The binder covered a patch of β-strands and adjoining loops on a DUF6265 domain-containing protein from Flavobacterium, a surface where nonpolar and charged side chains lie close together.

Target sequence: MKPKIILVCLVLASTLGCKKDHKTNETPKQHLLERADWLIGRWESKVDGAVMIEEWQKKNDSVFDGFSIVIAGKDTVFNEKISLEQHGDQLVYTVSVDGQNQEKPVPFKLALEREKELRFENMQHDYPKVIVYTNPQKDSLVASIAARNGDKQKFFRFAKVQ

Starting minibinder, 79 residues: DDDFDFVAFAEAFARLFDFRPSAPAIALFRRALRRRRRRGASKEELRELYRRFMRLLTSLARNGADDYDEALEDFLAAQ

Co-folded model of the target and the binder:
Amino acid sequence: MKPKIILVCLVLASTLGCKKDHKTNETPKQHLLERADWLIGRWESKVDGAVMIEEWQKKNDSVFDGFSIVIAGKDTVFNEKISLEQHGDQLVYTVSVDGQNQEKPVPFKLALEREKELRFENMQHDYPKVIVYTNPQKDSLVASIAARNGDKQKFFRFAKVQ
Amino acid sequence: DDDFDFVAFAEAFARLFDFRPSAPAIALFRRALRRRRRRGASKEELRELYRRFMRLLTSLARNGADDYDEALEDFLAAQ
């Protein structure tokens, strides 16, 4: 139940006798957050009588802020705050569900980045352990959540508004 | 207002989350609605129960729940 350890640290860069050198990273990747620029905007998924809205905006060069809400009829029935923050070479997705005892934000670290795809992981969390965002078309956003190895995977599909 | 079908709406709403509530869960909710109507609940009281039910469904979908009947029974007991 309790694991949570670990902190990984250690980076040893040793290159000896190479033909082409690879410059070690004195400078962290400065622009990981730009890889998420396609998230910025307002995204909606509608059915009759309900809408799920996710919205992202740039707060500064290191932070995107967002929220996700569900409105059923006239009532907001779900609300969570989300952010993407760059800390050095790390991009961290953080979510907190508004409401009762939720209080505690849950962080997910970027584990894989490809063009139009961002995968965030927290293997210490019960569910989800994995969050993936993709932008398969300019005005399409697909979010998914899953447990380990893709178990209990669920997809949320959005269209861009405006 | 009177055309609003809470059950059909709950089923459509679950499709937003790639999730469909089970027939037992829907039946438990219908029973709670009927009980409150028999007690003379106002439209606002029924809407509040509906809102709490939708919050439960959203939470179950986002938490990967496999068994909704126990959660709904607990919810009903707390009402």

All structures and binding outcomes here were computed, not measured. Each step made one or more swaps in the best design so far, and they were carried forward only if predicted binding improved.

The first step was M54F, in binder helix 3, where the methionine rested against target V77. The swap left the predicted stability of the complex about unchanged. The phenylalanine kept V77 and also reached target A72, but the extra contact apparently added little.

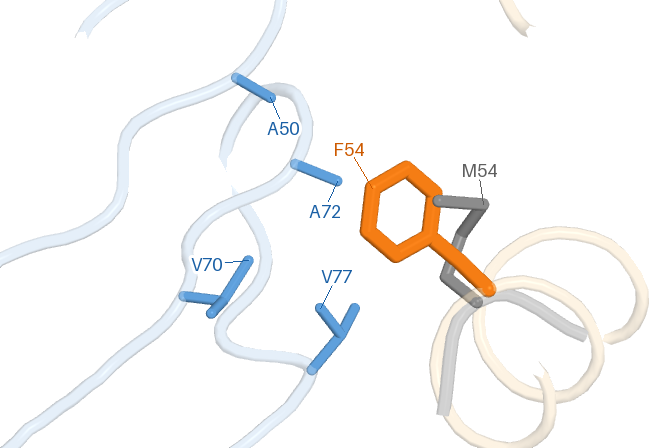
M54F beside target A50, V70, A72 and V77, with the old side chain gray, the new one orange and target residues blue. Dashes in these pictures mark polar contacts in a single prediction; some don't hold up in repeat predictions, and the text doesn't count them.

A61G removed a helix 3 methyl group that grazed target Y127, I145 and K154. It did not appreciably alter modelled binding. The glycine brushed only K154, and binder D18 lost a hydrogen bond to the backbone of target F155, suggesting that these contacts were dispensable here.

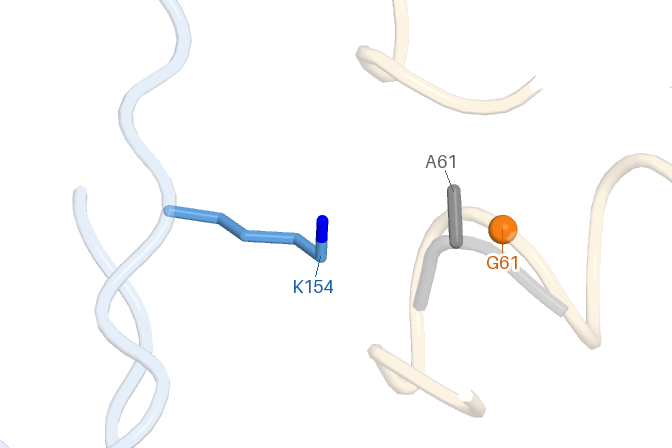
A61G beside target K154.

The next step combined F9M, A12E and L16F in helix 1 with A61G. Binder F9 had no lasting contact, A12 grazed target V47, and L16 lay against target S45, V47, A50 and M52. The target was predicted to be engaged about as well as before. M9 reached target G49, E12 met V47 and D48, and F16 added K46 and V51. However, binder F17 left target M52 and V70, so gains and losses may have cancelled.

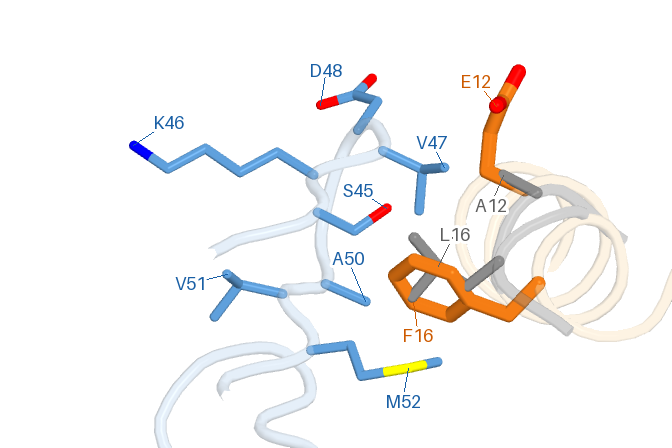
L16F and A12E with target S45, K46, V47, D48, A50, V51 and M52.

R51H replaced a helix 3 arginine that formed a salt bridge with target D75. Computed affinity stayed roughly level. The histidine hydrogen-bonded to D75 and leaned on target V77, which probably made up for the lost charge pair.

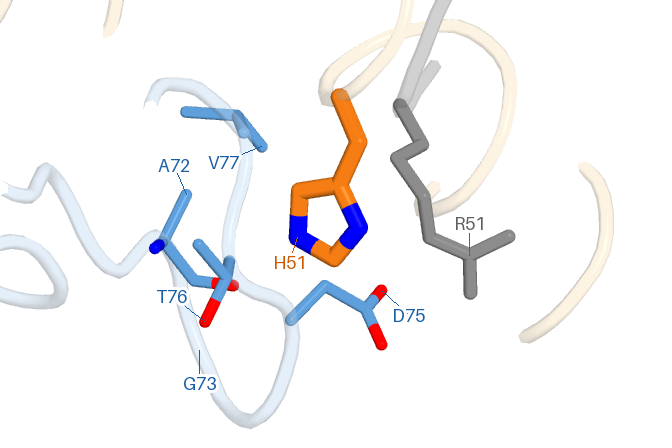
R51H near target D75, T76 and V77.

F9D put a short, acidic side chain in place of the helix 1 ring that had no steady partner. The variant was predicted to bind more strongly and became the best design so far. D9 only skimmed target G49 and G73, but binder F13 now met target A72 and binder R47 met target D75, while D18 lost its bond to target F155. The benefit may therefore have been indirect, arising from how the helices settled.

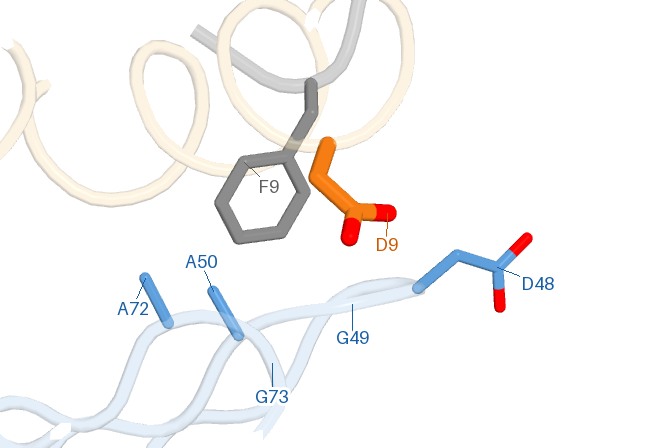
F9D near target D48, G49, A50, A72 and G73.

N63V changed a helix 3 asparagine in light contact with target Y127. According to the model, it decreased binding greatly, leaving no reliable bound arrangement. So faint a contact does not explain the loss, although β-branched valine may have suited the backbone poorly near the helix end.

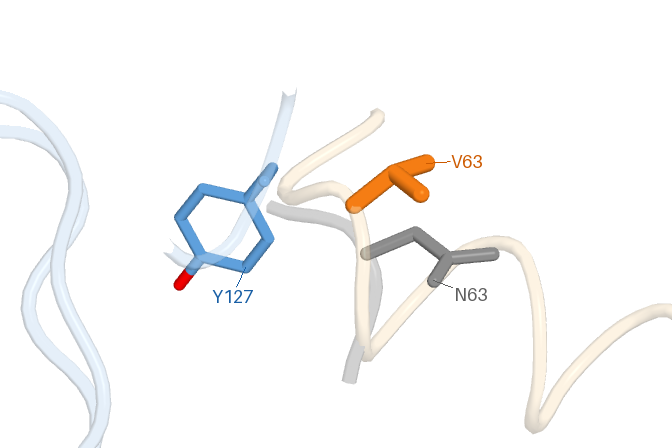
N63V beside target Y127.

E48D, Y50H, R51K and T58V came together in helix 3. Binder E48 had no steady contact, while Y50, R51 and T58 touched target A72, D75 and F78, respectively. The modelled complex was about as stable as before, so the set was not kept. K51 and V58 retained their partners and H50 still grazed A72, consistent with a largely preserved interface.

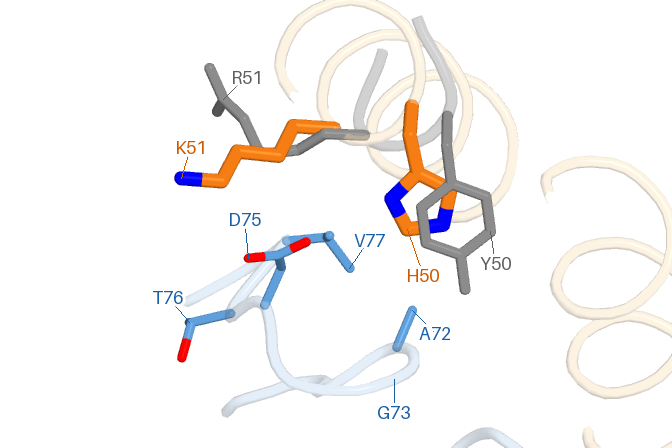
R51K and Y50H near target A72, D75 and V77.

F13E placed a carboxylate in helix 1, where the ring had sat among target A50, V70, A72 and V77. The change severely impaired predicted binding, and the binder could not be placed with confidence. Burying a charge among nonpolar side chains costs it its surrounding water, which, along with the lost ring, was the likely cause.

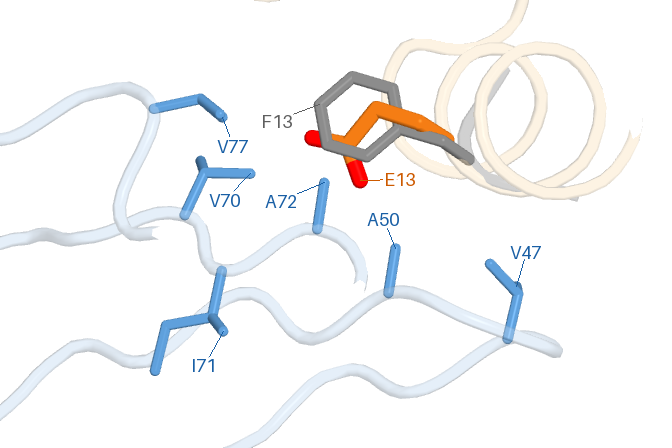
F13E with target V47, A50, V70, I71, A72 and V77.

L16M, R55K, A61S and D66Y followed. Binder L16 covered the target patch around V47 and M52, R55 touched target V77, A61 skimmed target I145 and K154, and loop residue D66 formed a salt bridge with target K152. With these swaps in place, predicted engagement was worse and no dependable pose emerged. Removing the salt bridge may have contributed, but no swap was tested alone.

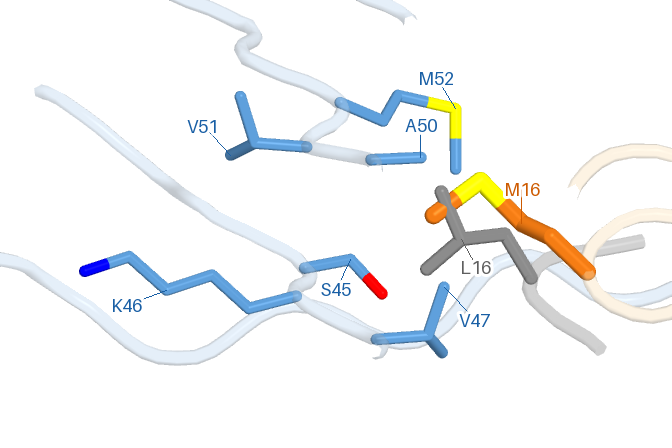
L16M with target S45, K46, V47, A50, V51 and M52.

Y50N shortened the helix 3 side chain that rested on target A72. Expected affinity stayed about level, and tyrosine was retained. N50 had no steady partner and binder F13 lost target A50, while the backbone of binder G64 gained a hydrogen bond to target K152. As with Y50H, the tyrosine seemed nonessential.

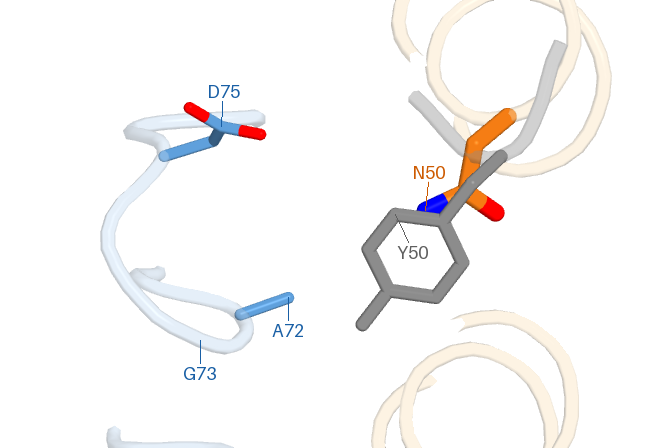
Y50N near target A72, G73 and D75.

Another step joined L16I, F17R, R51K and R62S. Binder L16 occupied its usual patch, F17 touched target V70 and F156, R51 touched target D75, and R62, in helix 3, lay on target F78 while pairing with E80. This variant bound more strongly in the model, and all four swaps were carried forward.

I16 kept the leucine's partners, and R17 added target M52 and F78, plausibly because arginine's long stem can lie along nonpolar groups. K51 and S62 made only glancing contacts. Elsewhere, binder D9 met target A72 and binder R15 hydrogen-bonded to the backbone of target D48, while binder F13 lost some packing. No single swap could be credited.

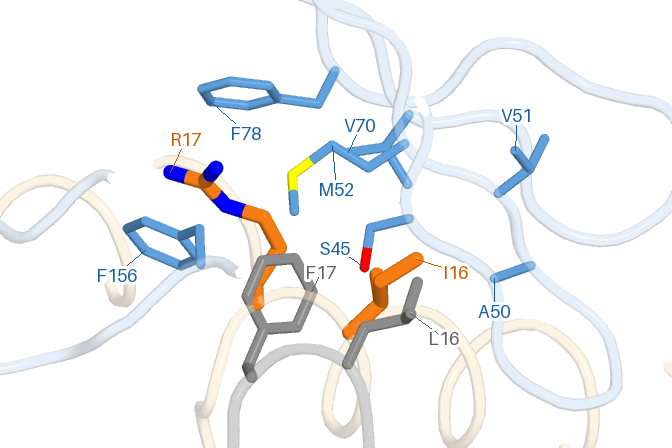
L16I and F17R with target S45, A50, V51, M52, V70, F78 and F156.

D9L and A12L brought two leucines into helix 1, where D9 touched target A72 and A12 touched target G49 and A50. The pair sharply decreased computed binding and gave no trustworthy pose. Leucine may have crowded the close approach at position 12, or the benefit of D9 may have been lost. Larger residues had been tolerated at both sites earlier, so size alone was not a full explanation.

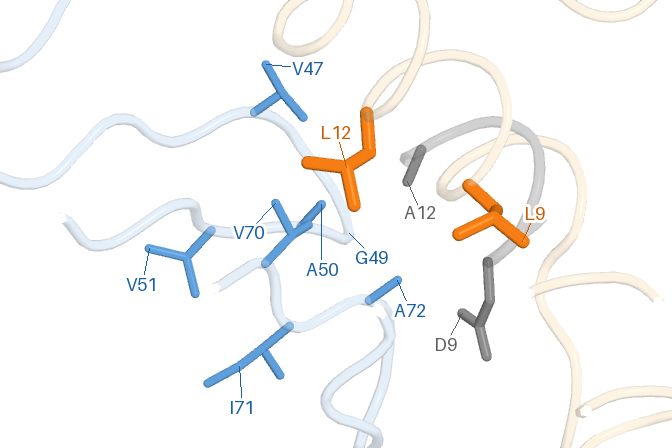
A12L and D9L, laid onto the earlier design's pose, near target V47, G49, A50 and A72.

Y50I and G64Y altered a tyrosine now lying against target D75 and V77, and a loop glycine whose backbone hydrogen-bonded to target K152. Together they greatly destabilized the predicted complex, leaving its geometry uncertain. Glycine permits backbone angles that other residues resist, so loop strain was a possible cause, though the isoleucine could not be excluded.

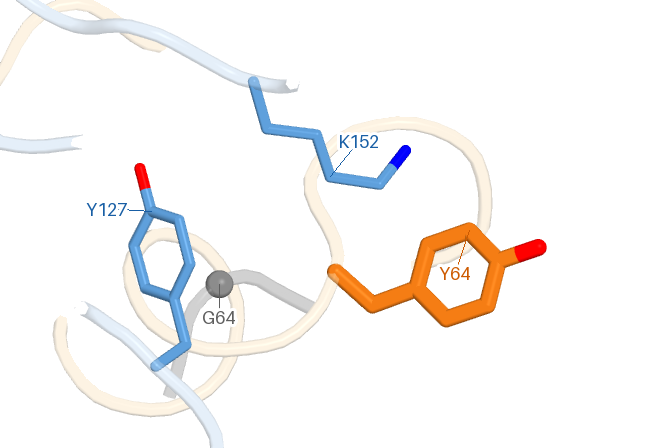
G64Y near target Y127 and K152.

R17K, R47H, S62M and G64N were then made together. Binder R17 spanned target M52, V70, F78 and F156, and R47 in helix 3 formed a salt bridge with target D75. Binder S62 skimmed the area around target F78, and G64 held target K152. The changes badly impaired modelled binding, with no convincing placement. Disturbing packing, a charge pair and the loop at once may have been too much.

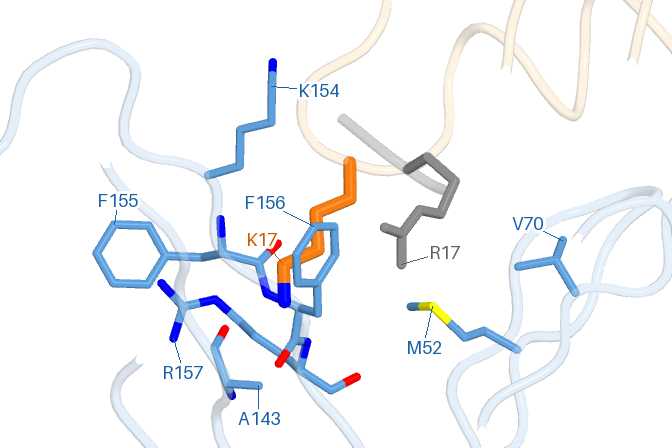
R17K, laid onto the earlier design's pose, near target M52, V70, K154 and F156.

R17L and T58V replaced that same arginine and the helix 3 threonine lying on target F78. The target was predicted to be engaged better, and both swaps were kept. The binder shifted, with L17 touching just target F156, V58 touching V70 as well as F78, and D9 hydrogen-bonding to the backbones of target D48 and G49. Nonpolar side chains plausibly suited this oily patch, although T58V had also appeared in a neutral set and neither swap was isolated.

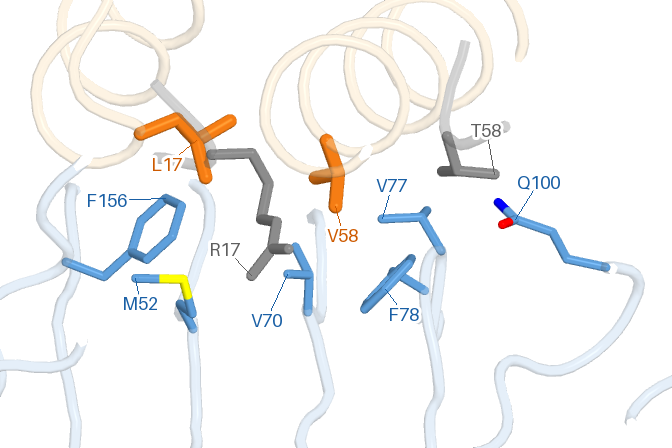
R17L and T58V near target M52, V70, F78 and F156.

F6Y added a hydroxyl to a helix 1 ring with no steady target contact. Predicted affinity rose, and the swap was kept. Y6 had no steady partner either, but binder F13 gained target V51 and I71, binder F4 moved from target G49 to G73, and D9 lost its hydrogen bonds to the target backbone. Direct contact did not explain the gain, and helix 1 may simply have seated differently.

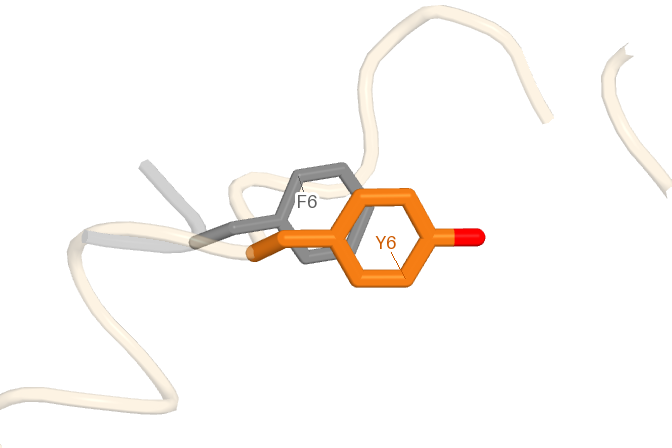
F6Y, with no target residue close enough to be drawn.

That design was the best overall, with far better predicted binding than the start and a confidently modelled interface. It carried F6Y, F9D, L16I, F17L, R51K, T58V and R62S.

Final sequence: DDDFDYVADAEAFARILDFRPSAPAIALFRRALRRRRRRGASKEELRELYKRFMRLLVSLASNGADDYDEALEDFLAAQ

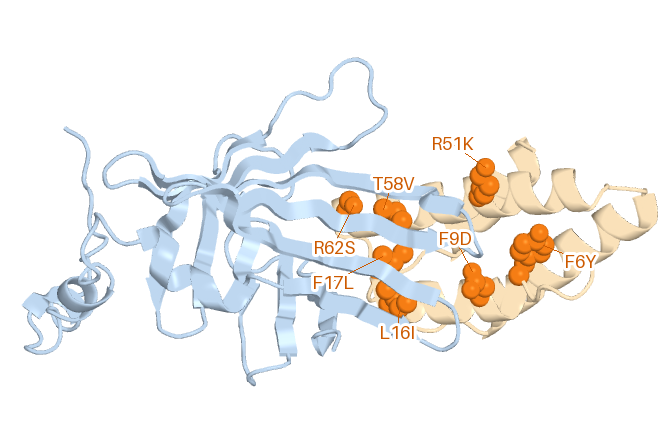
The whole final complex, with the target pale blue, the binder pale orange and side chains that differ from the start as orange spheres.

Against this target, the predictions favored a nonpolar center built from two binder helices. In helix 1, that meant an aromatic ring at 13 against target A50, V51 and V70 to A72, a hydrophobic residue at 16 over V47 and M52, and leucine at 17, where arginine was also accommodated. In helix 3, methionine or phenylalanine at 54 covered target V77, and valine at 58 met V70 and F78. Around this center, basic residues at binder 47 and 51 faced target D75, while binder L17, D18, N63 and A65 made backbone hydrogen bonds to target K152 or K154.

The predictions also favored aspartate at binder 9 and tyrosine at 6 over phenylalanine, apparently for indirect reasons. They argued most clearly against glutamate at 13 and valine at 63. Less certainly, because those swaps came in groups, they disfavored paired leucines at 9 and 12 and replacing the binder's loop residues G64 or D66.